# A nanobody against spermidine acetyltransferase

The starting design was a nanobody of 124 residues, set against a mixed patch of strands, helices and loops on spermidine acetyltransferase.

Target sequence: MIRLEAITKDNFQECIYLDIEEDQKKFVAANIYSIAGAYVALTNKDFIPMIYAIYYKDIMVGFIAMSYELENGAYYYDVYRFMIDKRYQNKGYGKEALQKALEIIRTYPHGKASVVKVIYTKDNLKAKKIYESIGFKDTGSVNSDGEIIAQLHL

Starting nanobody: QVQLVESGGGLVQAGGSLRLSCAASRRFYSSLAMAWFRQAPGKEREFVAKIKIADDSTTYGDSVKGRFTISRDKGKNTVYLQMDSLKPEDTAVYYCAALYHEYEGSRAYLELYWGQGTQVTVSS

Co-folded model of the target and the binder:
Amino acid sequence: MIRLEAITKDNFQECIYLDIEEDQKKFVAANIYSIAGAYVALTNKDFIPMIYAIYYKDIMVGFIAMSYELENGAYYYDVYRFMIDKRYQNKGYGKEALQKALEIIRTYPHGKASVVKVIYTKDNLKAKKIYESIGFKDTGSVNSDGEIIAQLHL
Amino acid sequence: QVQLVESGGGLVQAGGSLRLSCAASRRFYSSLAMAWFRQAPGKEREFVAKIKIADDSTTYGDSVKGRFTISRDKGKNTVYLQMDSLKPEDTAVYYCAALYHEYEGSRAYLELYWGQGTQVTVSS
Repeated sequence: MIRLEAITKDNFQECIYLDIEEDQKKFVAANIYSIAGAYVALTNKDFIPMIYAIYYKDIMVGFIAMSYELENGAYYYDVYRFMIDKRYQNKGYGKEALQKALEIIRTYPHGKASVVKVIYTKDNLKAKKIYESIGFKDTGSVNSDGEIIAQLHL
Repeated sequence: QVQLVESGGGLVQAGGSLRLSCAASRRFYSSLAMAWFRQAPGKEREFVAKIKIADDSTTYGDSVKGRFTISRDKGKNTVYLQMDSLKPEDTAVYYCAALYHEYEGSRAYLELYWGQGTQVTVSS
């Protein structure tokens, strides 16, 4: 069973090095950017972050970062980082983790919203397939970094 | 593990009232939210109401706002859904849900628990 677990001093190092080869640890990992961004969001009261390591049993297999935000007069939930470590891909863990996240979001933990949004790069066909299989649909919009925005109605 | 048990469902005529109860097998945490959902035949599960344990703040679905009231008994591990001005469209199985922050030593994780549901039928 997939669990969404808090980032702690005991698992932080493992989380930031997911998908990072040993000889590349001296470079900034993408997960650390999202974790730092969540801290900044809290101190600046920009959005409400919901960040977790993804576990299968006792094995950390991935990371998910979500938010509750207000934009143009409407509240929404957003999944702004979602990854499964390459060692654990193609085992259904990504779909199961996202389904668990959606089940939690549908309880509106930080407030009511009409949609959940996700982003992915156009060349990330694995992410696209997972999102579509769960019911996300492209909005026809991209963000400032050119990533495709898709959404699912709650 | 947490068990949630709903009760209070039944048959009622339109315009009537019912009160649902959800008893939890474990003590509420301040970070806990308790919610009611419903599912009518052939439809997706729909959010009804939520109460946050820390401050008793409430949220309601648009279709029930003004007619339904969620509350809890601070002395018991129980939440209630008072349903007034019932309509045939309120006919559904009503589920209690609880979002817990669980702890195993230093590890913390989210767990969402569901009850088995209780049937509410509103006749015209």

Residues are numbered sequentially along each chain, not by an antibody scheme. All structures and binding outcomes here were computed rather than measured.

The binder's CDR3 loop lay along the target's N-terminal strand, making backbone hydrogen bonds to Leu4 and Ala6. Its CDR2 and nearby framework met the end of a target helix and the following loop, from Arg106 to Lys112. Each mutant of the binder was made from, and compared with, the best design so far, called the working design.

## The N-terminal strand and the CDR1 margin

The first mutant had tyrosine in place of Glu104, a CDR3 residue that formed a salt bridge with target Arg3. Predicted binding went down sharply. No reliable pose emerged, perhaps because a neutral ring could not replace the charge pairing with the arginine.

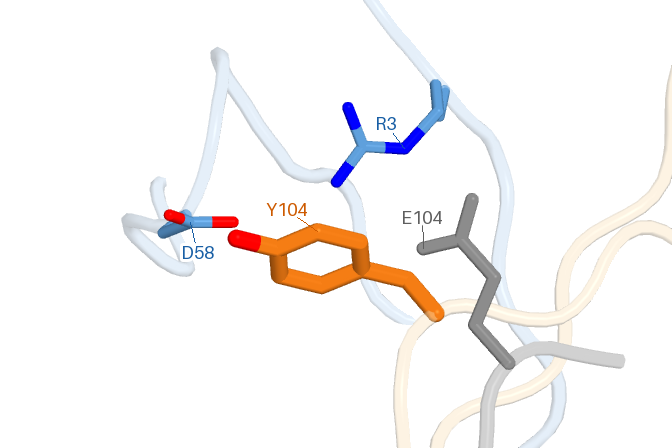
Tyrosine in place of Glu104 near target Arg3 and Asp58, with the old side chain gray, the new one orange and target residues blue. In every panel, a dashed line is a polar contact in that particular model; the description keeps to bonds found in a majority of the models.

Next came glutamine in place of Leu32, which had no stable target contact from its place in CDR1. The binder appeared, in the model, to bind about as tightly, and the mutation was not kept. Gln32 also made no lasting contact, although binder Lys50 gained a hydrogen bond to the backbone of target Pro109.

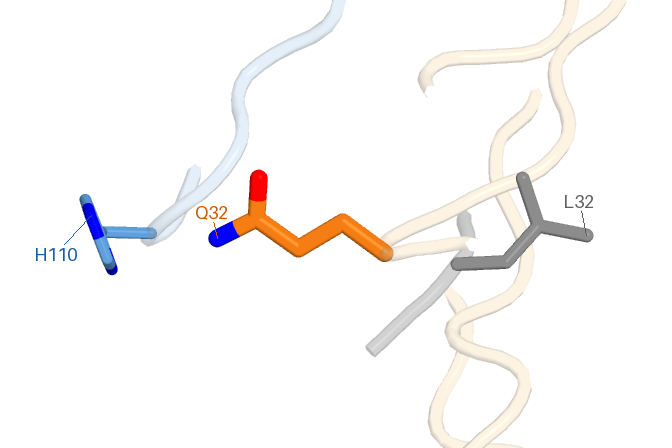
Glutamine in place of Leu32, with target His110.

Valine was then put in place of Leu110, a CDR3 residue that shared a backbone hydrogen bond with target Leu4 and packed against target Tyr52 and Ile104. Affinity was expected to decrease. The model could not place this mutant with confidence; the shorter valine may have failed to reach the hydrophobic patch.

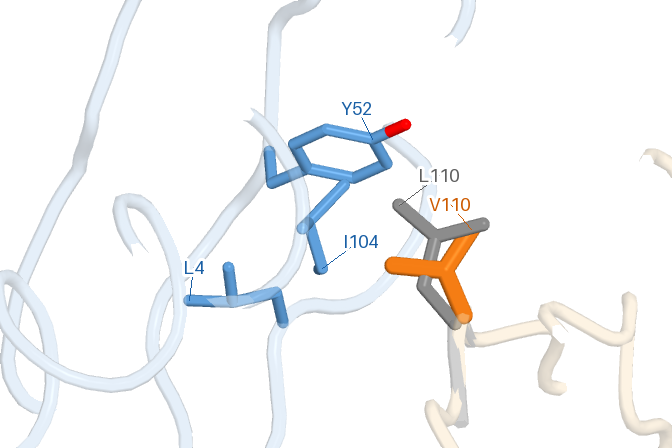
Valine in place of Leu110, with target Leu4, Tyr52 and Ile104.

The neighboring mutation was isoleucine in place of Tyr109, which hydrogen-bonded to target Arg3 and lay against both Arg3 and Glu5. Computed binding stayed put, as did the working design. Isoleucine kept the packing without the hydrogen bond, suggesting that the hydroxyl was dispensable. Elsewhere, binder His101 gained a hydrogen bond to target Tyr52, while binder Glu111 lost its salt bridge to target Lys100.

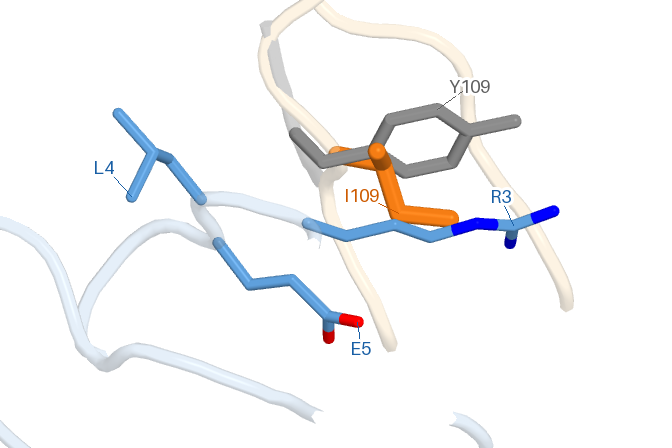
Isoleucine in place of Tyr109, with target Arg3, Leu4 and Glu5.

## The helix end and its flanks

In CDR2, asparagine was put in place of Lys50, which hydrogen-bonded to the backbone of target Tyr108. The binder was predicted to bind far more tightly, and this mutant became the working design. Asn50 bonded to the backbones of both target Thr107 and Tyr108. A short, neutral amide probably suited the helix end better than a long, flexible cation, which is costly to bury.

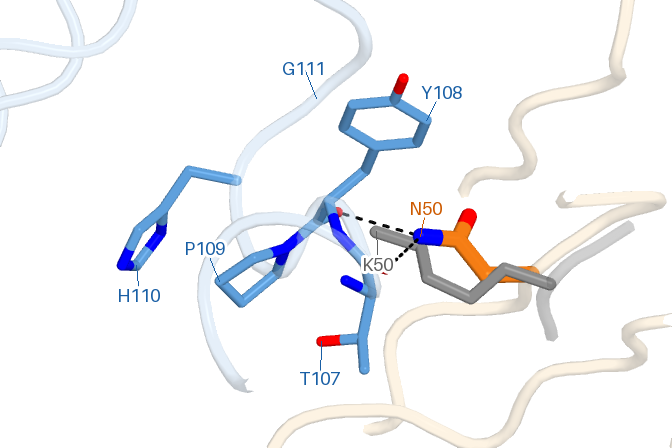
Asparagine in place of Lys50, with target residues Thr107 to Gly111.

A double mutant carried tryptophan in place of Thr59, which rested on target Lys112 from CDR2, and phenylalanine in place of Tyr109, the partner of target Arg3 and Glu5. Modelled affinity hardly moved, and neither was kept. Trp59 spread across target residues 108 to 112 and bonded to the Tyr108 backbone, while Phe109 kept the packing but lost the hydrogen bond. Other contacts came and went, with binder Phe37 leaving target Arg106, for example, so gains and losses may have cancelled.

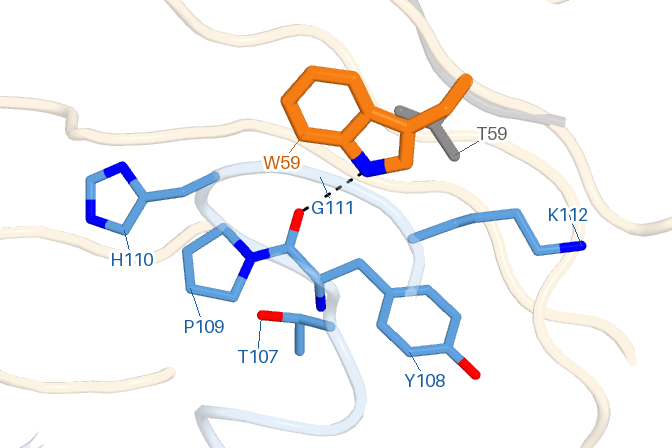
Tryptophan in place of Thr59, with target residues Thr107 to Lys112.

Glutamine in place of Leu32 was tried again, now alongside Asn50; the leucine still lacked a stable contact. Predicted binding went up, and Gln32 joined the working design. It only grazed target Pro109 and His110, too little to explain the gain. Its effect apparently depended on the residue at binder position 50.

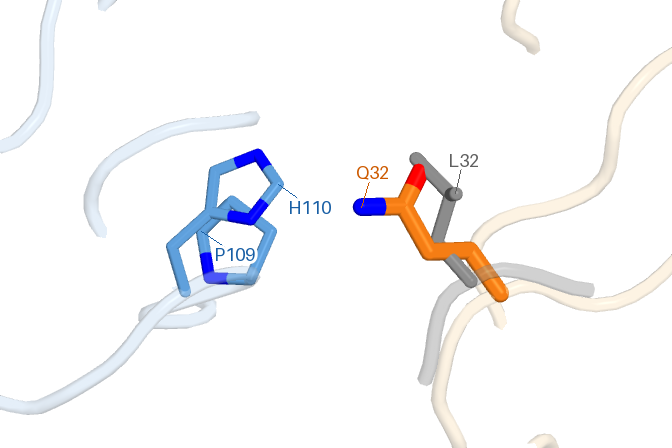
Glutamine in place of Leu32, with target Pro109 and His110.

The next mutant had tryptophan in place of Glu111, the CDR3 salt-bridge partner of target Lys100. The modelled binder appeared to hold the target less tightly. The ring lay against target Met1, Arg3 and Lys100, but this packing probably could not repay the loss of an acid beside two basic residues.

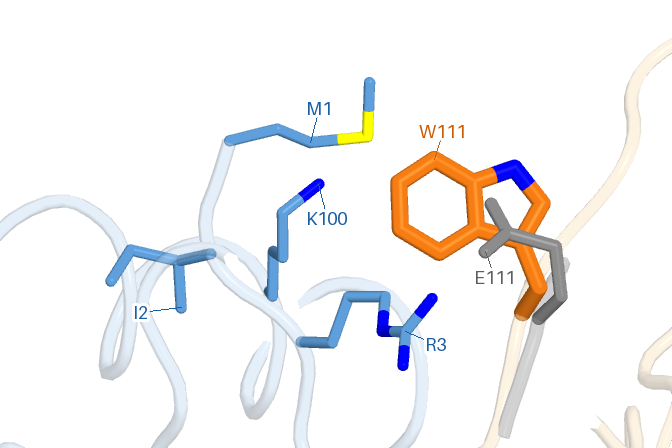
Tryptophan in place of Glu111, with target Met1, Ile2, Arg3 and Lys100.

Valine in place of Ala33, a CDR1 residue with no stable contact, was combined with arginine in place of Ala108, whose backbone bonded to that of target Ala6. Affinity was expected to increase, and both entered the working design. Val33 packed against target Pro109, while Arg108 kept the backbone bond and added packing on target Ala6. Either new contact could have helped, since neither mutation was tested alone.

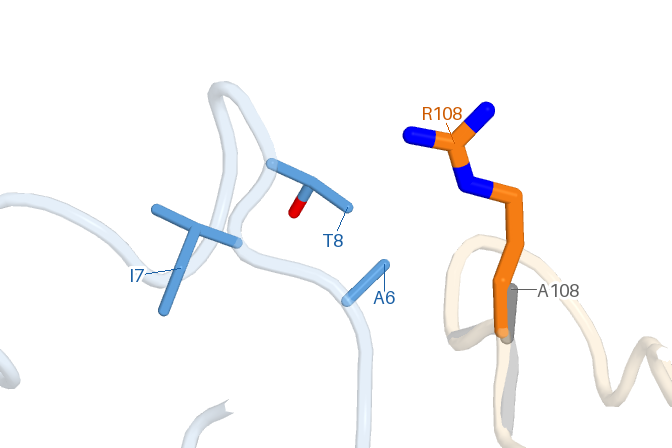
Arginine in place of Ala108, with target Ala6, Ile7 and Thr8.

## The rim around the target loop

Asparagine was put in place of Lys52, a CDR2 residue that by then bonded to the backbone of target Pro109 and leaned on His110. Computed binding was essentially unchanged, so the lysine stayed. Asn52 merely brushed target Pro109, implying that the lost contacts had contributed little.

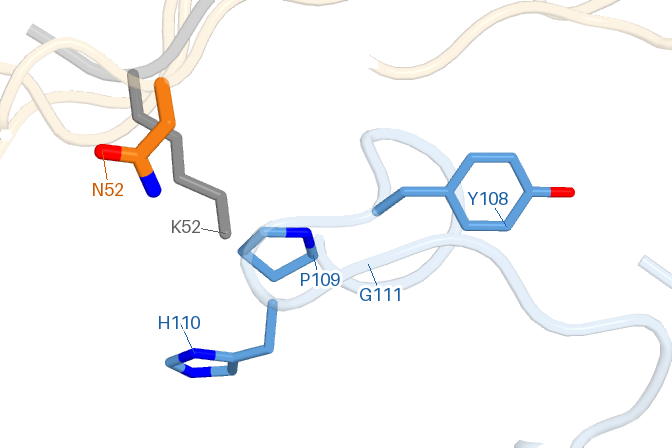
Asparagine in place of Lys52, with target residues Tyr108 to Gly111.

The same asparagine in place of Lys52 was paired with glycine in place of Ser30, a CDR1 residue without a persistent contact. The binder was predicted to bind about as tightly, and the pair was set aside. Gly30 stayed clear of the target, and Asn52 again only skimmed target Pro109.

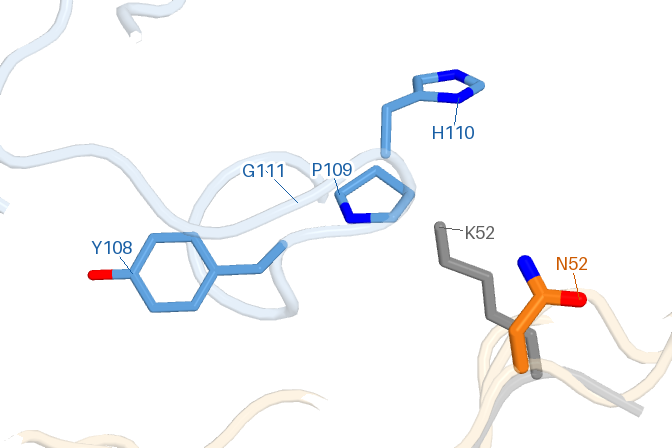
Asparagine in place of Lys52, with target residues Tyr108 to Gly111.

Glycine in place of Ala54 altered a CDR2 position that had no regular target contact. Affinity was expected to stay put, and the alanine remained. Glycine made no contact either, so the missing methyl group presumably cost little.

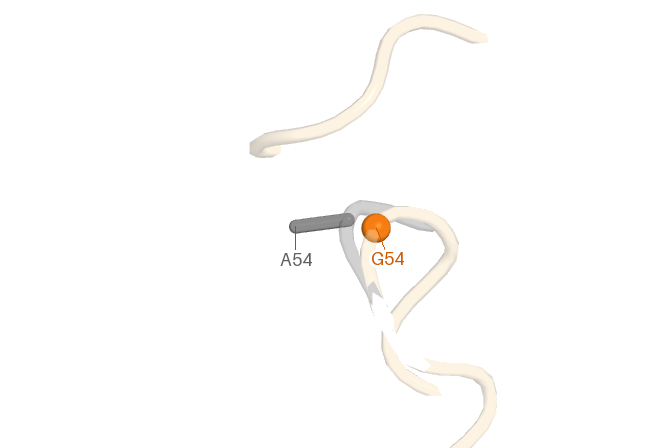
Glycine in place of Ala54, with no target residue close enough to draw.

## Across both faces of the site

Another double mutant had serine in place of Thr59, which touched target Lys112, and asparagine in place of Leu110, which bonded to the target Leu4 backbone and packed on Tyr52 and Ile104. Predicted binding fell steeply. Ser59 scarcely reached target Lys112, and Asn110 traded the leucine's contacts for a hydrogen bond to target Tyr52. A polar amide on a hydrophobic patch was the likelier cause, though the serine may have contributed.

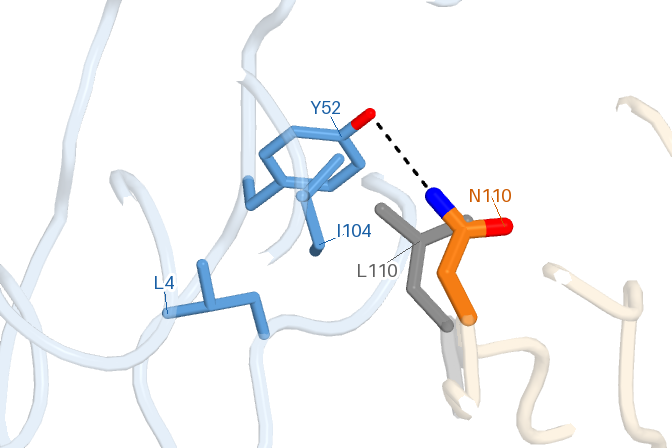
Asparagine in place of Leu110, with target Leu4, Tyr52 and Ile104.

Valine was put in place of Ser31, which made no consistent contact from CDR1. The binder appeared just as tight in the model, and serine was retained. Val31 likewise found no partner, probably lying too far away to matter.

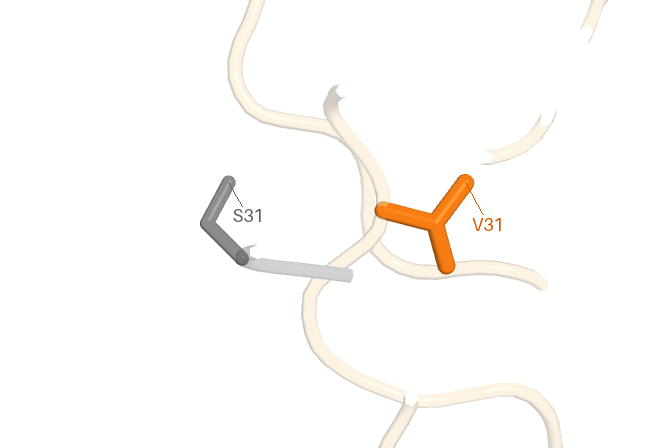
Valine in place of Ser31, with the old binder laid onto the new pose and no target residue close enough to draw.

Asparagine in place of Lys52, the partner of target Pro109 and His110, was then combined with glycine in place of the non-contacting Ala54. Computed affinity stayed level, leaving the working design unchanged. Asn52 lightly touched target Pro109 and Gly54 had no stable contact, consistent with the single mutants.

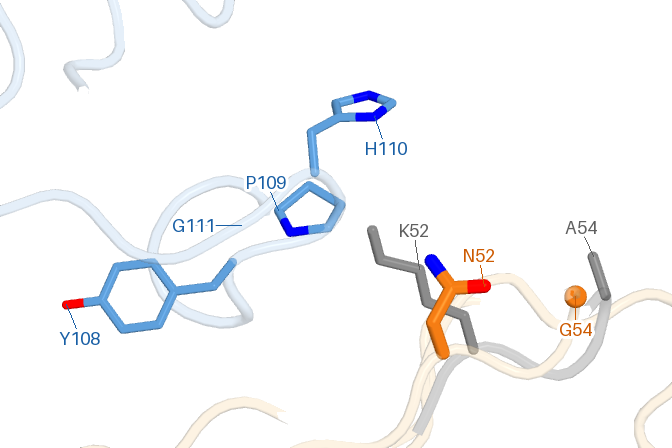
Asparagine in place of Lys52 and glycine in place of Ala54, with target residues Tyr108 to Gly111.

In CDR3, serine in place of Arg108, which bonded to and packed on target Ala6, came with glycine in place of Tyr109, which covered target Arg3 and Glu5. Modelled binding went down by a large margin. Ser108 kept only the backbone bond, and Gly109 made just glancing contact with target Leu4 and Glu5. Binder Glu104 also lost its salt bridge to target Arg3, and binder Arg107 its bond to the target Lys57 backbone. Lost packing and added flexibility may have loosened the loop, though the two mutations' effects could not be separated.

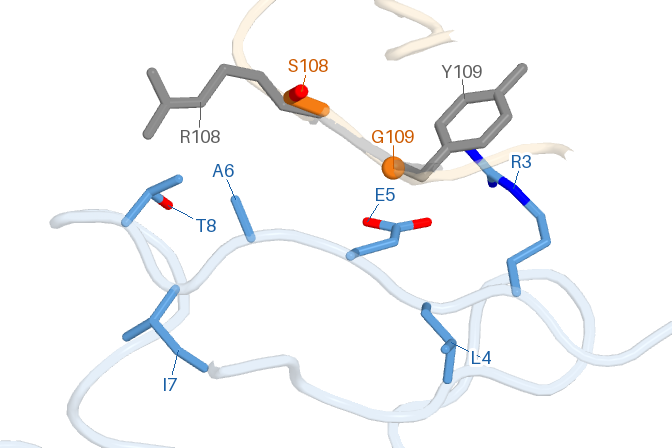
Serine in place of Arg108 and glycine in place of Tyr109, with target residues Arg3 to Thr8.

Phenylalanine was put in place of Leu110, again at the site formed by target Leu4, Tyr52 and Ile104. The binder was predicted to bind far less tightly. Phe110 kept both the backbone bond and the packing, so the contacts alone did not explain the loss. Taken with valine and asparagine, it suggested that the site required leucine's shape as well as its hydrophobicity.

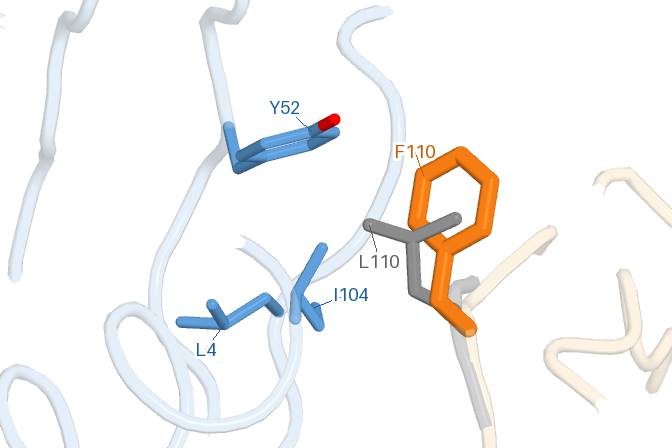
Phenylalanine in place of Leu110, with target Leu4, Tyr52 and Ile104.

## The whole interface

The best design carried Gln32, Val33, Asn50 and Arg108. It had a confidently modelled interface and was predicted to bind far better than the starting nanobody.

Final nanobody: QVQLVESGGGLVQAGGSLRLSCAASRRFYSSQVMAWFRQAPGKEREFVANIKIADDSTTYGDSVKGRFTISRDKGKNTVYLQMDSLKPEDTAVYYCAALYHEYEGSRRYLELYWGQGTQVTVSS

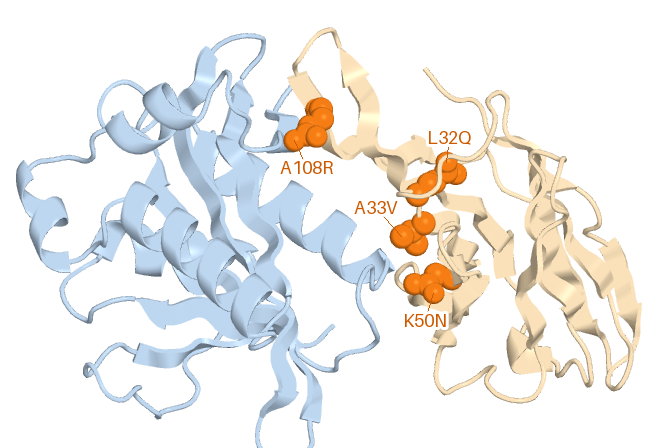
The final complex, with the target pale blue, the binder pale orange and side chains that differ from the start as orange spheres.

Along the target's N-terminal strand, the predictions favored a CDR3 with backbone bonds to target Leu4 and Ala6, leucine at binder position 110, and a sizeable side chain at 109, whether aromatic or aliphatic. Glutamates at binder positions 104 and 111 suited target Arg3 and Lys100. At the helix end, the predictions favored asparagine at binder position 50, supported by Gln32, and they favored Val33 and Arg108 as a pair. Binder Phe37, Phe47, Leu99, Arg107 and Leu112 also lined the interface but were never varied.

The mutations tried at binder positions 30, 31, 52 and 54 made little predicted difference. The changes to avoid were aromatic rings in place of the two glutamates, a smaller, larger or polar residue at 110, and trimming 108 and 109 together.